Client: The target is a bacterial lysozyme inhibitor LprI N-terminal domain-containing protein. Its site mixes exposed strands and greasy helical surfaces with many charged side chains. How can a 65-residue minibinder cover the hydrophobic parts without stranding those charges?

Target: MSMLASVLFVLAQAAAPAGVDTSKVDPKVAAQVPVITEKLRQWRGTWAAVDGKLACRTVKTSGDEEVDKIGCFATLTCVKPAYPELKAIADGKGTEDDKKLRMRAKLDSLQTCMTRHRGQGIAELALKRGKGA

Starting binder: QYKIEEFPRGTLLLDVDDDSEATKLLKEWLEGKITEDQAEEATKKLAKKTKKKGLKFITFNIFFN

Folding the sequences together gives this model.
């Protein structure tokens, strides 16, 4: 990850954290980060899996297809490695309510992964739009 | 290693196998042609047809704060 991409990644995860040096970031690129971040907060999706195949569908669009893709890509990137554990819960013993709770807990444990990939997607899109604008 | 197929509104499908019944089922769900309940029922029929015990349609809503 380049120094430029690293700075954008930090900005995408938090509003202008203290101590982050932005002196080498193109202002047009940096300005895209809060715009893309706010759109992504409006996004809602649903993911599904069958036989190791995964899909993610946008339920509520951000109004921006590239931002919606960040939402689904972060989701599937994090869920795919966890799918065997989720399937083991689904196939195992217990009531359906208990299984749903345990799968939810596993999904909650992926929050750090999803935050990281969300931030990476925001940084990458900000670079694209700031450079190509 | 993922193979990704992209759909409108940022919708994605991973590990595409165009010959797979599972892939076809997920595409129908993605495109809104079947509901979650219909996809779940179709997965049960697929499990019987292919004799794959434990084949399940797993789904969850997701959003970021």

Consultant: Each substitution in the binder tests that balance. All structures and binding effects here are computed, not measured, and may be mistaken.

Client: In the first trial, is weaker binding predicted from alanine 22 to serine with tryptophan 29 to valine?

Consultant: Yes, it is predicted to be far weaker, with no reliable pose. Ala22 touches target Val50, while Trp29 spreads across the target's strands from Thr46 to Arg57. Losing that broad ring is a plausible cause, though neither substitution is tested alone.

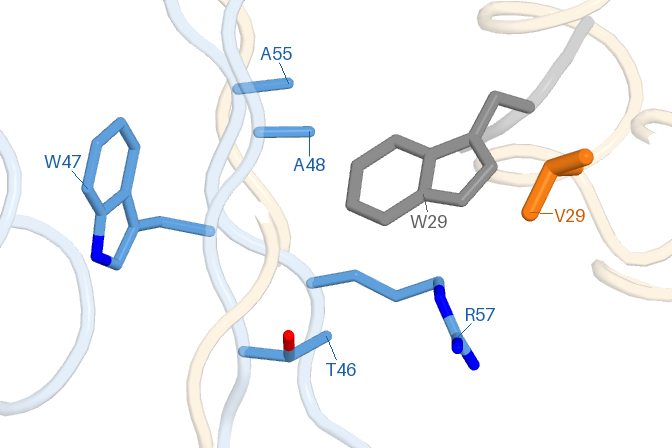
Tryptophan 29 to valine near target Trp47 and Arg57, with the old side chain gray, the new orange and target residues blue. Each close-up shows one of several predicted models, with close polar atoms joined by dashes; a bond that most other predictions lack is treated as absent in the text.

Client: Are leucine 12 to alanine and isoleucine 58 to valine expected to make a weaker binder?

Consultant: Not weaker, just equivalent in the prediction. Position 12 trades target Cys56, Cys72 and Phe73 for Arg57. Val58 loses target Trp47 but keeps its backbone hydrogen bonds with Ala49. The starting design stays.

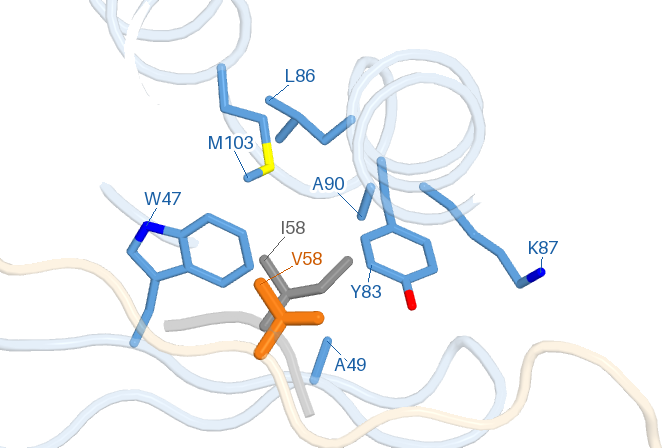
Isoleucine 58 to valine near target Trp47 and Ala49.

Client: Could tyrosine 2 to phenylalanine, threonine 11 to serine and isoleucine 62 to tyrosine weaken the interaction?

Consultant: Unlikely; they are predicted to strengthen it, making this the best design so far. Phe2 lets go of target Lys80, and Ser11 swaps contact with target Arg57 for a hydrogen bond to Thr58's backbone. Tyr62 leaves the target's Trp43 and Met114 region to lie against Leu107 and hydrogen-bond with Asp108. No single substitution can take the credit.

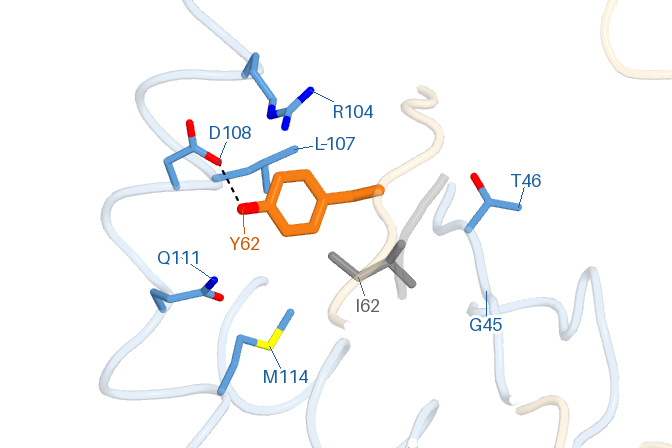
Isoleucine 62 to tyrosine near target Leu107 and Asp108.

Client: Tell me whether tyrosine 62 to alanine leaves binding better or worse.

Consultant: Neither; modelled binding looks about equal. Ala62 gives up target Leu107 and Asp108 but pairs its backbone with Gly45 and touches Thr75, which may compensate. Tyr62 stays, though it seems dispensable.

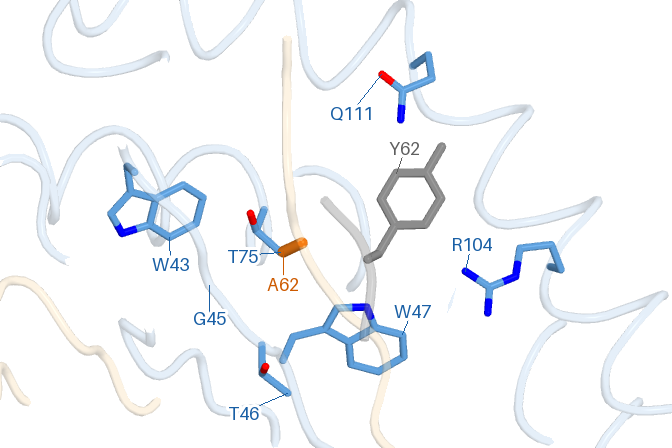
Tyrosine 62 to alanine near target Gly45 and Thr75.

Client: Are serine 20 to glutamate, alanine 22 to leucine and threonine 23 to leucine an improvement or a regression?

Consultant: A predicted regression, so they are dropped. Glu20 finds no lasting partner, Leu23 keeps target Lys53, and Leu22 reaches beyond target Val50 to Asp51 and Lys53. Binder Asp19 now sits near target Asp51, so repulsion may contribute.

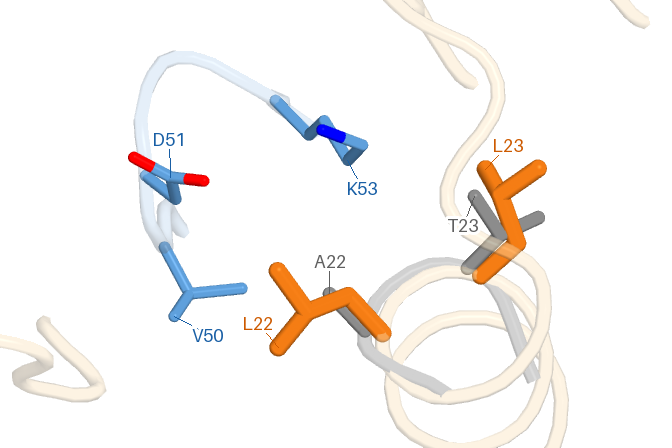
Alanine 22 and threonine 23 to leucine near target Val50, Asp51 and Lys53.

Client: Is binding lost with arginine 9 to histidine?

Consultant: No, it is predicted to be preserved. His9 loses target Thr61 but keeps backbone hydrogen bonds to Thr58 and Glu65, which presumably need no particular side chain. Arg9 stays.

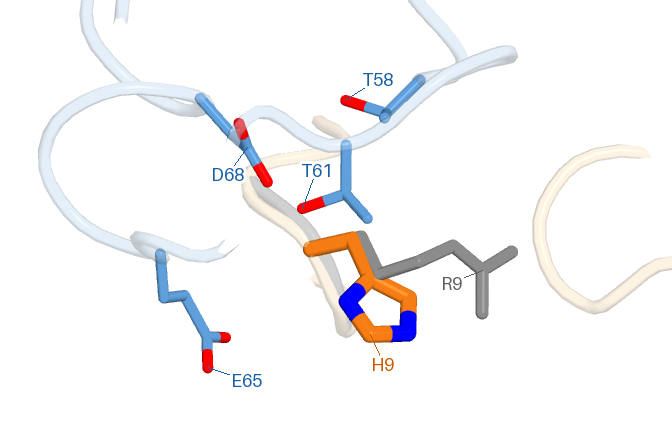
Arginine 9 to histidine near target Thr58, Thr61 and Glu65.

Client: Is weaker binding expected from threonine 59 to tyrosine with tyrosine 62 to phenylalanine?

Consultant: No, comparable binding is expected, and neither is adopted. Tyr59 keeps target Ala48 but loses threonine's hydrogen bond to Trp47's backbone. Lacking a hydroxyl, Phe62 leaves target Leu107 and Asp108 and only grazes Gly45 and Thr46.

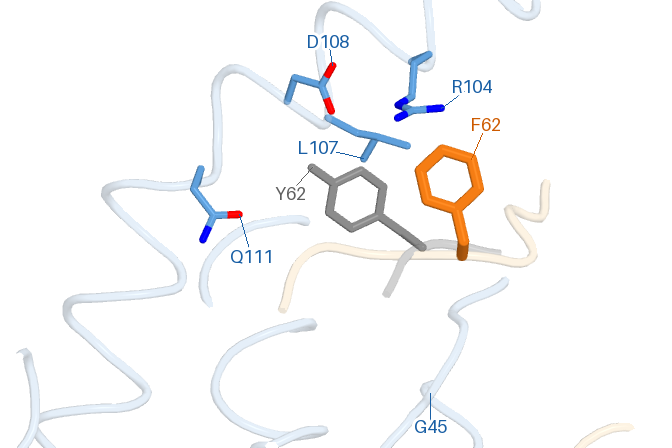
Tyrosine 62 to phenylalanine near target Gly45, Leu107 and Asp108.

Client: I wonder whether leucine 14 to tryptophan is predicted to make a weaker binder.

Consultant: Just an equivalent one, as modelled. The ring keeps target Leu76 and adds Phe73, Thr77 and Lys80, but binder Asp15 loses its salt bridge to that lysine. The effects may cancel, and Leu14 stays.

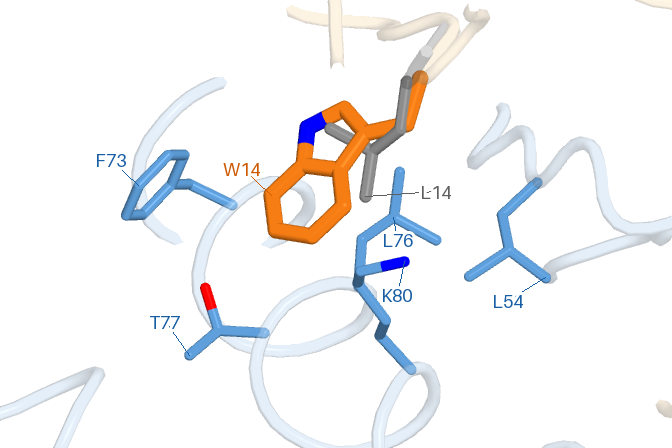
Leucine 14 to tryptophan near target Phe73, Leu76 and Lys80.

Client: Could threonine 59 to tyrosine alone weaken the interaction?

Consultant: Unlikely; predicted binding strengthens, giving a new best design so far. Tyr59 forfeits the hydrogen bond to target Trp47 but covers Thr46 as well as Ala48. A flat ring probably suits this exposed strand, and Phe62 apparently masks the benefit in the earlier trial.

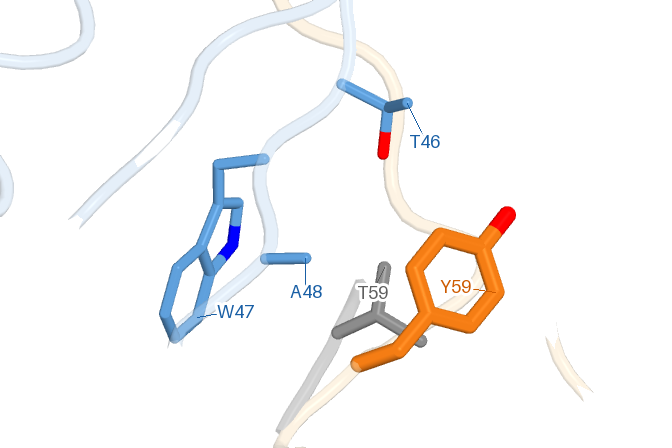
Threonine 59 to tyrosine near target Thr46, Trp47 and Ala48.

Client: Does glutamine 38 to glutamate leave binding better or worse?

Consultant: Neither, by prediction. This position on the binder's second helix has no lasting target contact with either residue. Gln38 stays.

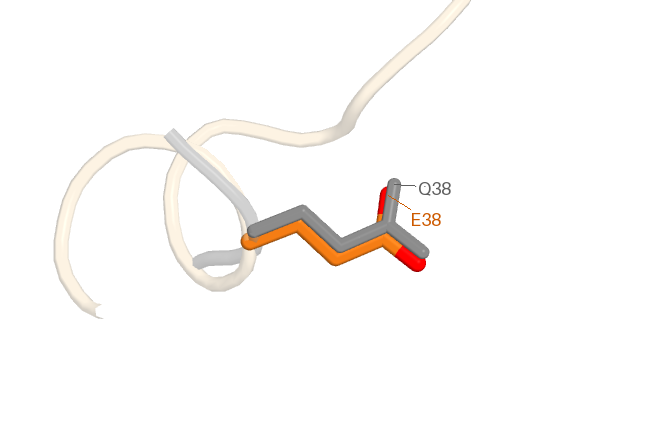
Glutamine 38 to glutamate, with no target residue close enough to show.

Client: Is glutamate 5 to lysine an improvement or a regression?

Consultant: It is predicted to perform on par. Neither residue engages the target from this first-strand position, which probably explains why charge reversal is tolerated. Glu5 stays.

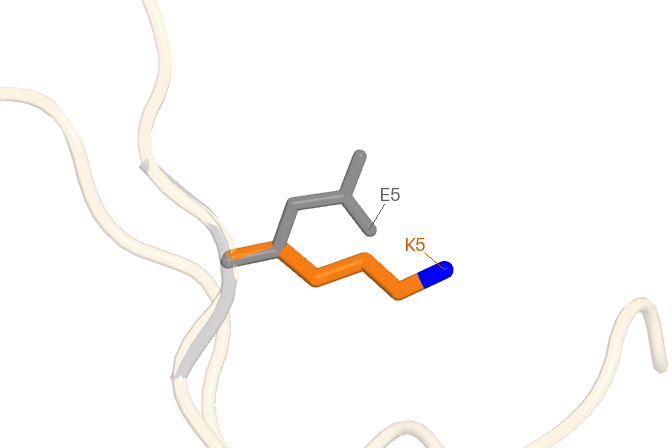
Glutamate 5 to lysine, with no target residue close enough to show.

Client: Is binding lost with glutamate 6 to aspartate, proline 8 to leucine and leucine 26 to lysine?

Consultant: Yes, predicted binding declines sharply, leaving no dependable pose, so all are rejected. Glu6 forms a salt bridge with target Lys69, and Pro8 skims Glu65. Leu26 nestles among target Ala48, Val50, Lys53 and Ala55. Burying a charge there looks costly, though that substitution is not isolated.

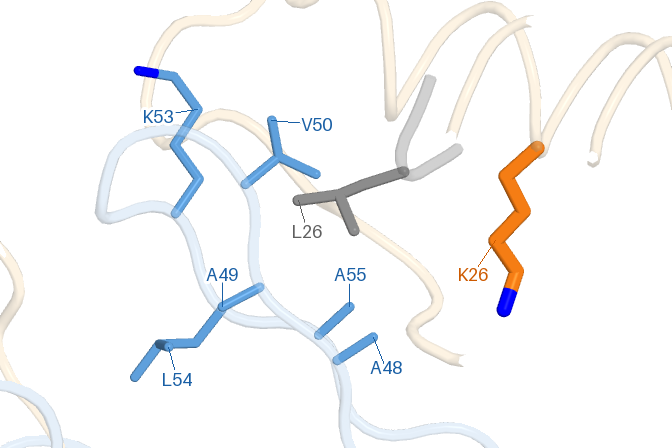
Leucine 26 to lysine, laid onto the earlier pose, near target Val50, Lys53 and Ala55.

Client: Is weaker binding predicted from glutamate 6 to arginine, phenylalanine 63 to tyrosine and phenylalanine 64 to arginine?

Consultant: Yes, weaker binding is predicted, and they are discarded. Arg6 loses the salt bridge to target Lys69, and Tyr63 moves from target Arg44, Thr46 and Val59 to Trp47 and Thr75. Phe64 fills a hydrophobic pocket lined by target Trp43, Trp47, Val79 and Met114; Arg64 instead sits near target Arg44. Lost burial and repulsion could both matter.

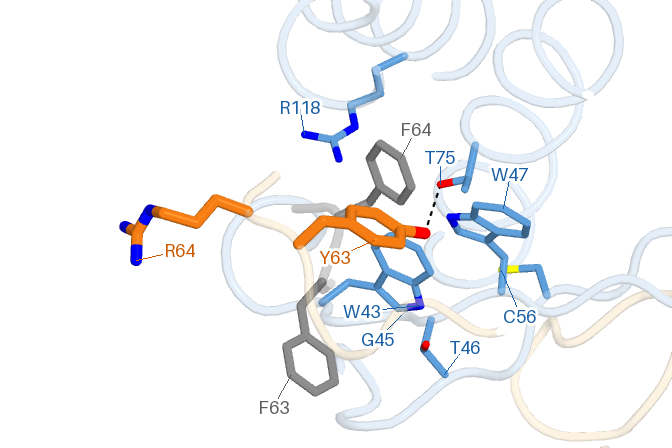
Phenylalanine 64 to arginine and phenylalanine 63 to tyrosine near target Trp43, Trp47 and Thr75, with the old binder laid onto the new pose.

Client: Are valine 16 to glycine and alanine 39 to valine expected to make a weaker binder?

Consultant: A stronger one, the prediction says, and it becomes the best design so far. Loop position 16 has no steady contact before or after, and Val39 merely brushes target Val50, so direct contacts explain little. New backbone hydrogen bonds, including binder Asp15 to target Lys53 and binder Lys56 to target Asp51, suggest the binder settles differently.

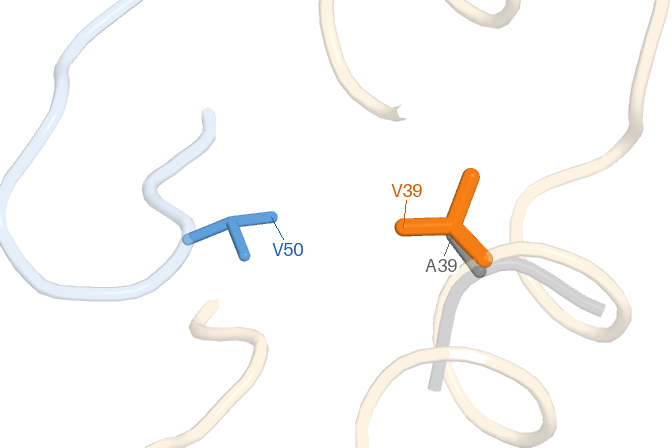
Alanine 39 to valine near target Val50.

Client: Could leucine 14 to tryptophan with phenylalanine 63 to tryptophan weaken the interaction?

Consultant: Yes, greatly in the prediction, so both are dropped. The binder shifts: Trp14 abandons target Leu54, Leu76 and Lys80 for Gly52 and Lys53, while Trp63 scarcely reaches target Arg44 and Gly45. Trp14 is tolerated in an earlier trial, so Trp63 or the combination is suspect.

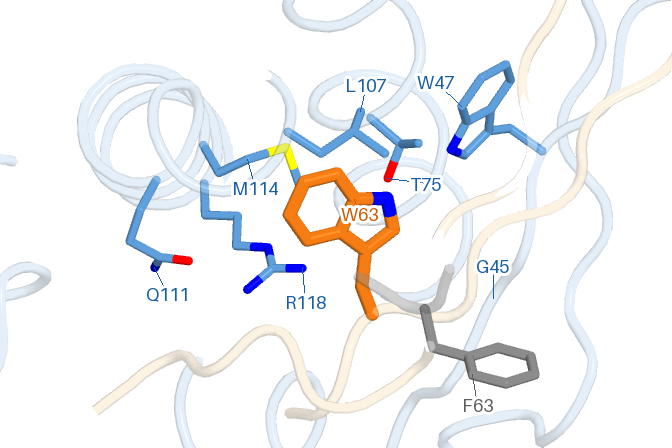
Phenylalanine 63 to tryptophan near target Gly45, Trp47 and Thr75.

Client: Tell me whether isoleucine 4 to lysine, phenylalanine 7 to tryptophan and leucine 55 to arginine leave binding better or worse.

Consultant: Far worse, as computed, and none is kept. Ile4 rests on target Phe73, Phe7 grazes Glu65, and Leu55 touches Asp51; no replacement holds a contact. Swapping hydrophobic side chains for charges may cost packing or disturb the binder's fold.

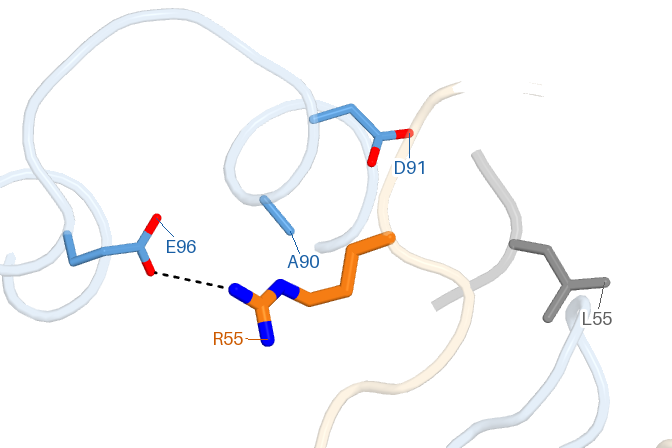
Leucine 55 to arginine near target Ala90, Asp91 and Glu96, with the old binder laid onto the new pose.

Client: Is glutamate 6 to alanine an improvement or a regression?

Consultant: Neither; predicted binding is on par. The salt bridge to target Lys69 disappears, so it probably contributes little and is unlikely to explain the earlier setbacks involving position 6. Glu6 stays.

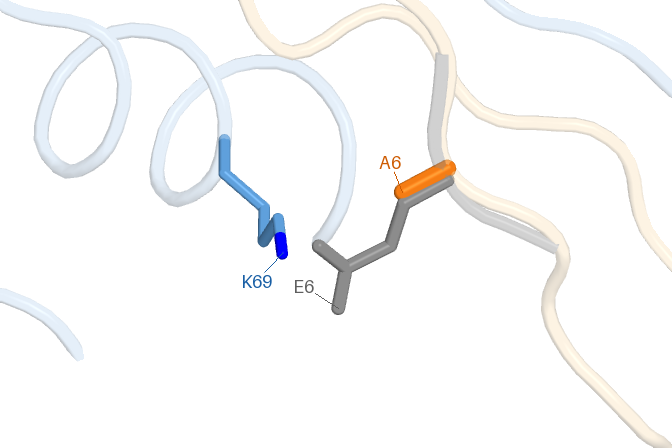
Glutamate 6 to alanine near target Lys69.

Client: Which design is best overall?

Consultant: The one carrying Phe2, Ser11, Gly16, Val39, Tyr59 and Tyr62. It is predicted to bind far better than the start, with a confidently modelled interface.

Final binder: QFKIEEFPRGSLLLDGDDDSEATKLLKEWLEGKITEDQVEEATKKLAKKTKKKGLKFIYFNYFFN

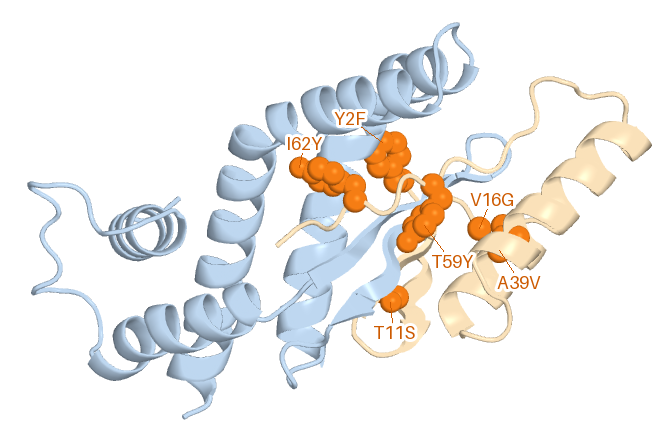
The final complex, with the target pale blue, the binder pale orange and substituted side chains as orange spheres.

Client: What does this target want from a binder?

Consultant: The predictions favor backbone pairing with its strands, through binder positions 12, 14, 56, 58 and 64, backed by hydrophobic cover. They favor aromatic Trp29 and Tyr59 over target Thr46 and Ala48, the clearest single gain coming from Tyr59. Judging from grouped substitutions, they also favor small Ala22 and nonpolar Leu26 against target Val50, Ile4 against target Phe73, Phe63 across the strands, and Phe64 in the pocket by target Trp43 and Met114. Positions 5, 6, 9, 38 and 62 tolerate some change. The predictions argue against combinations that shrink Trp29, enlarge positions 22 or 63, or put positive charges at 4, 26, 55 or 64.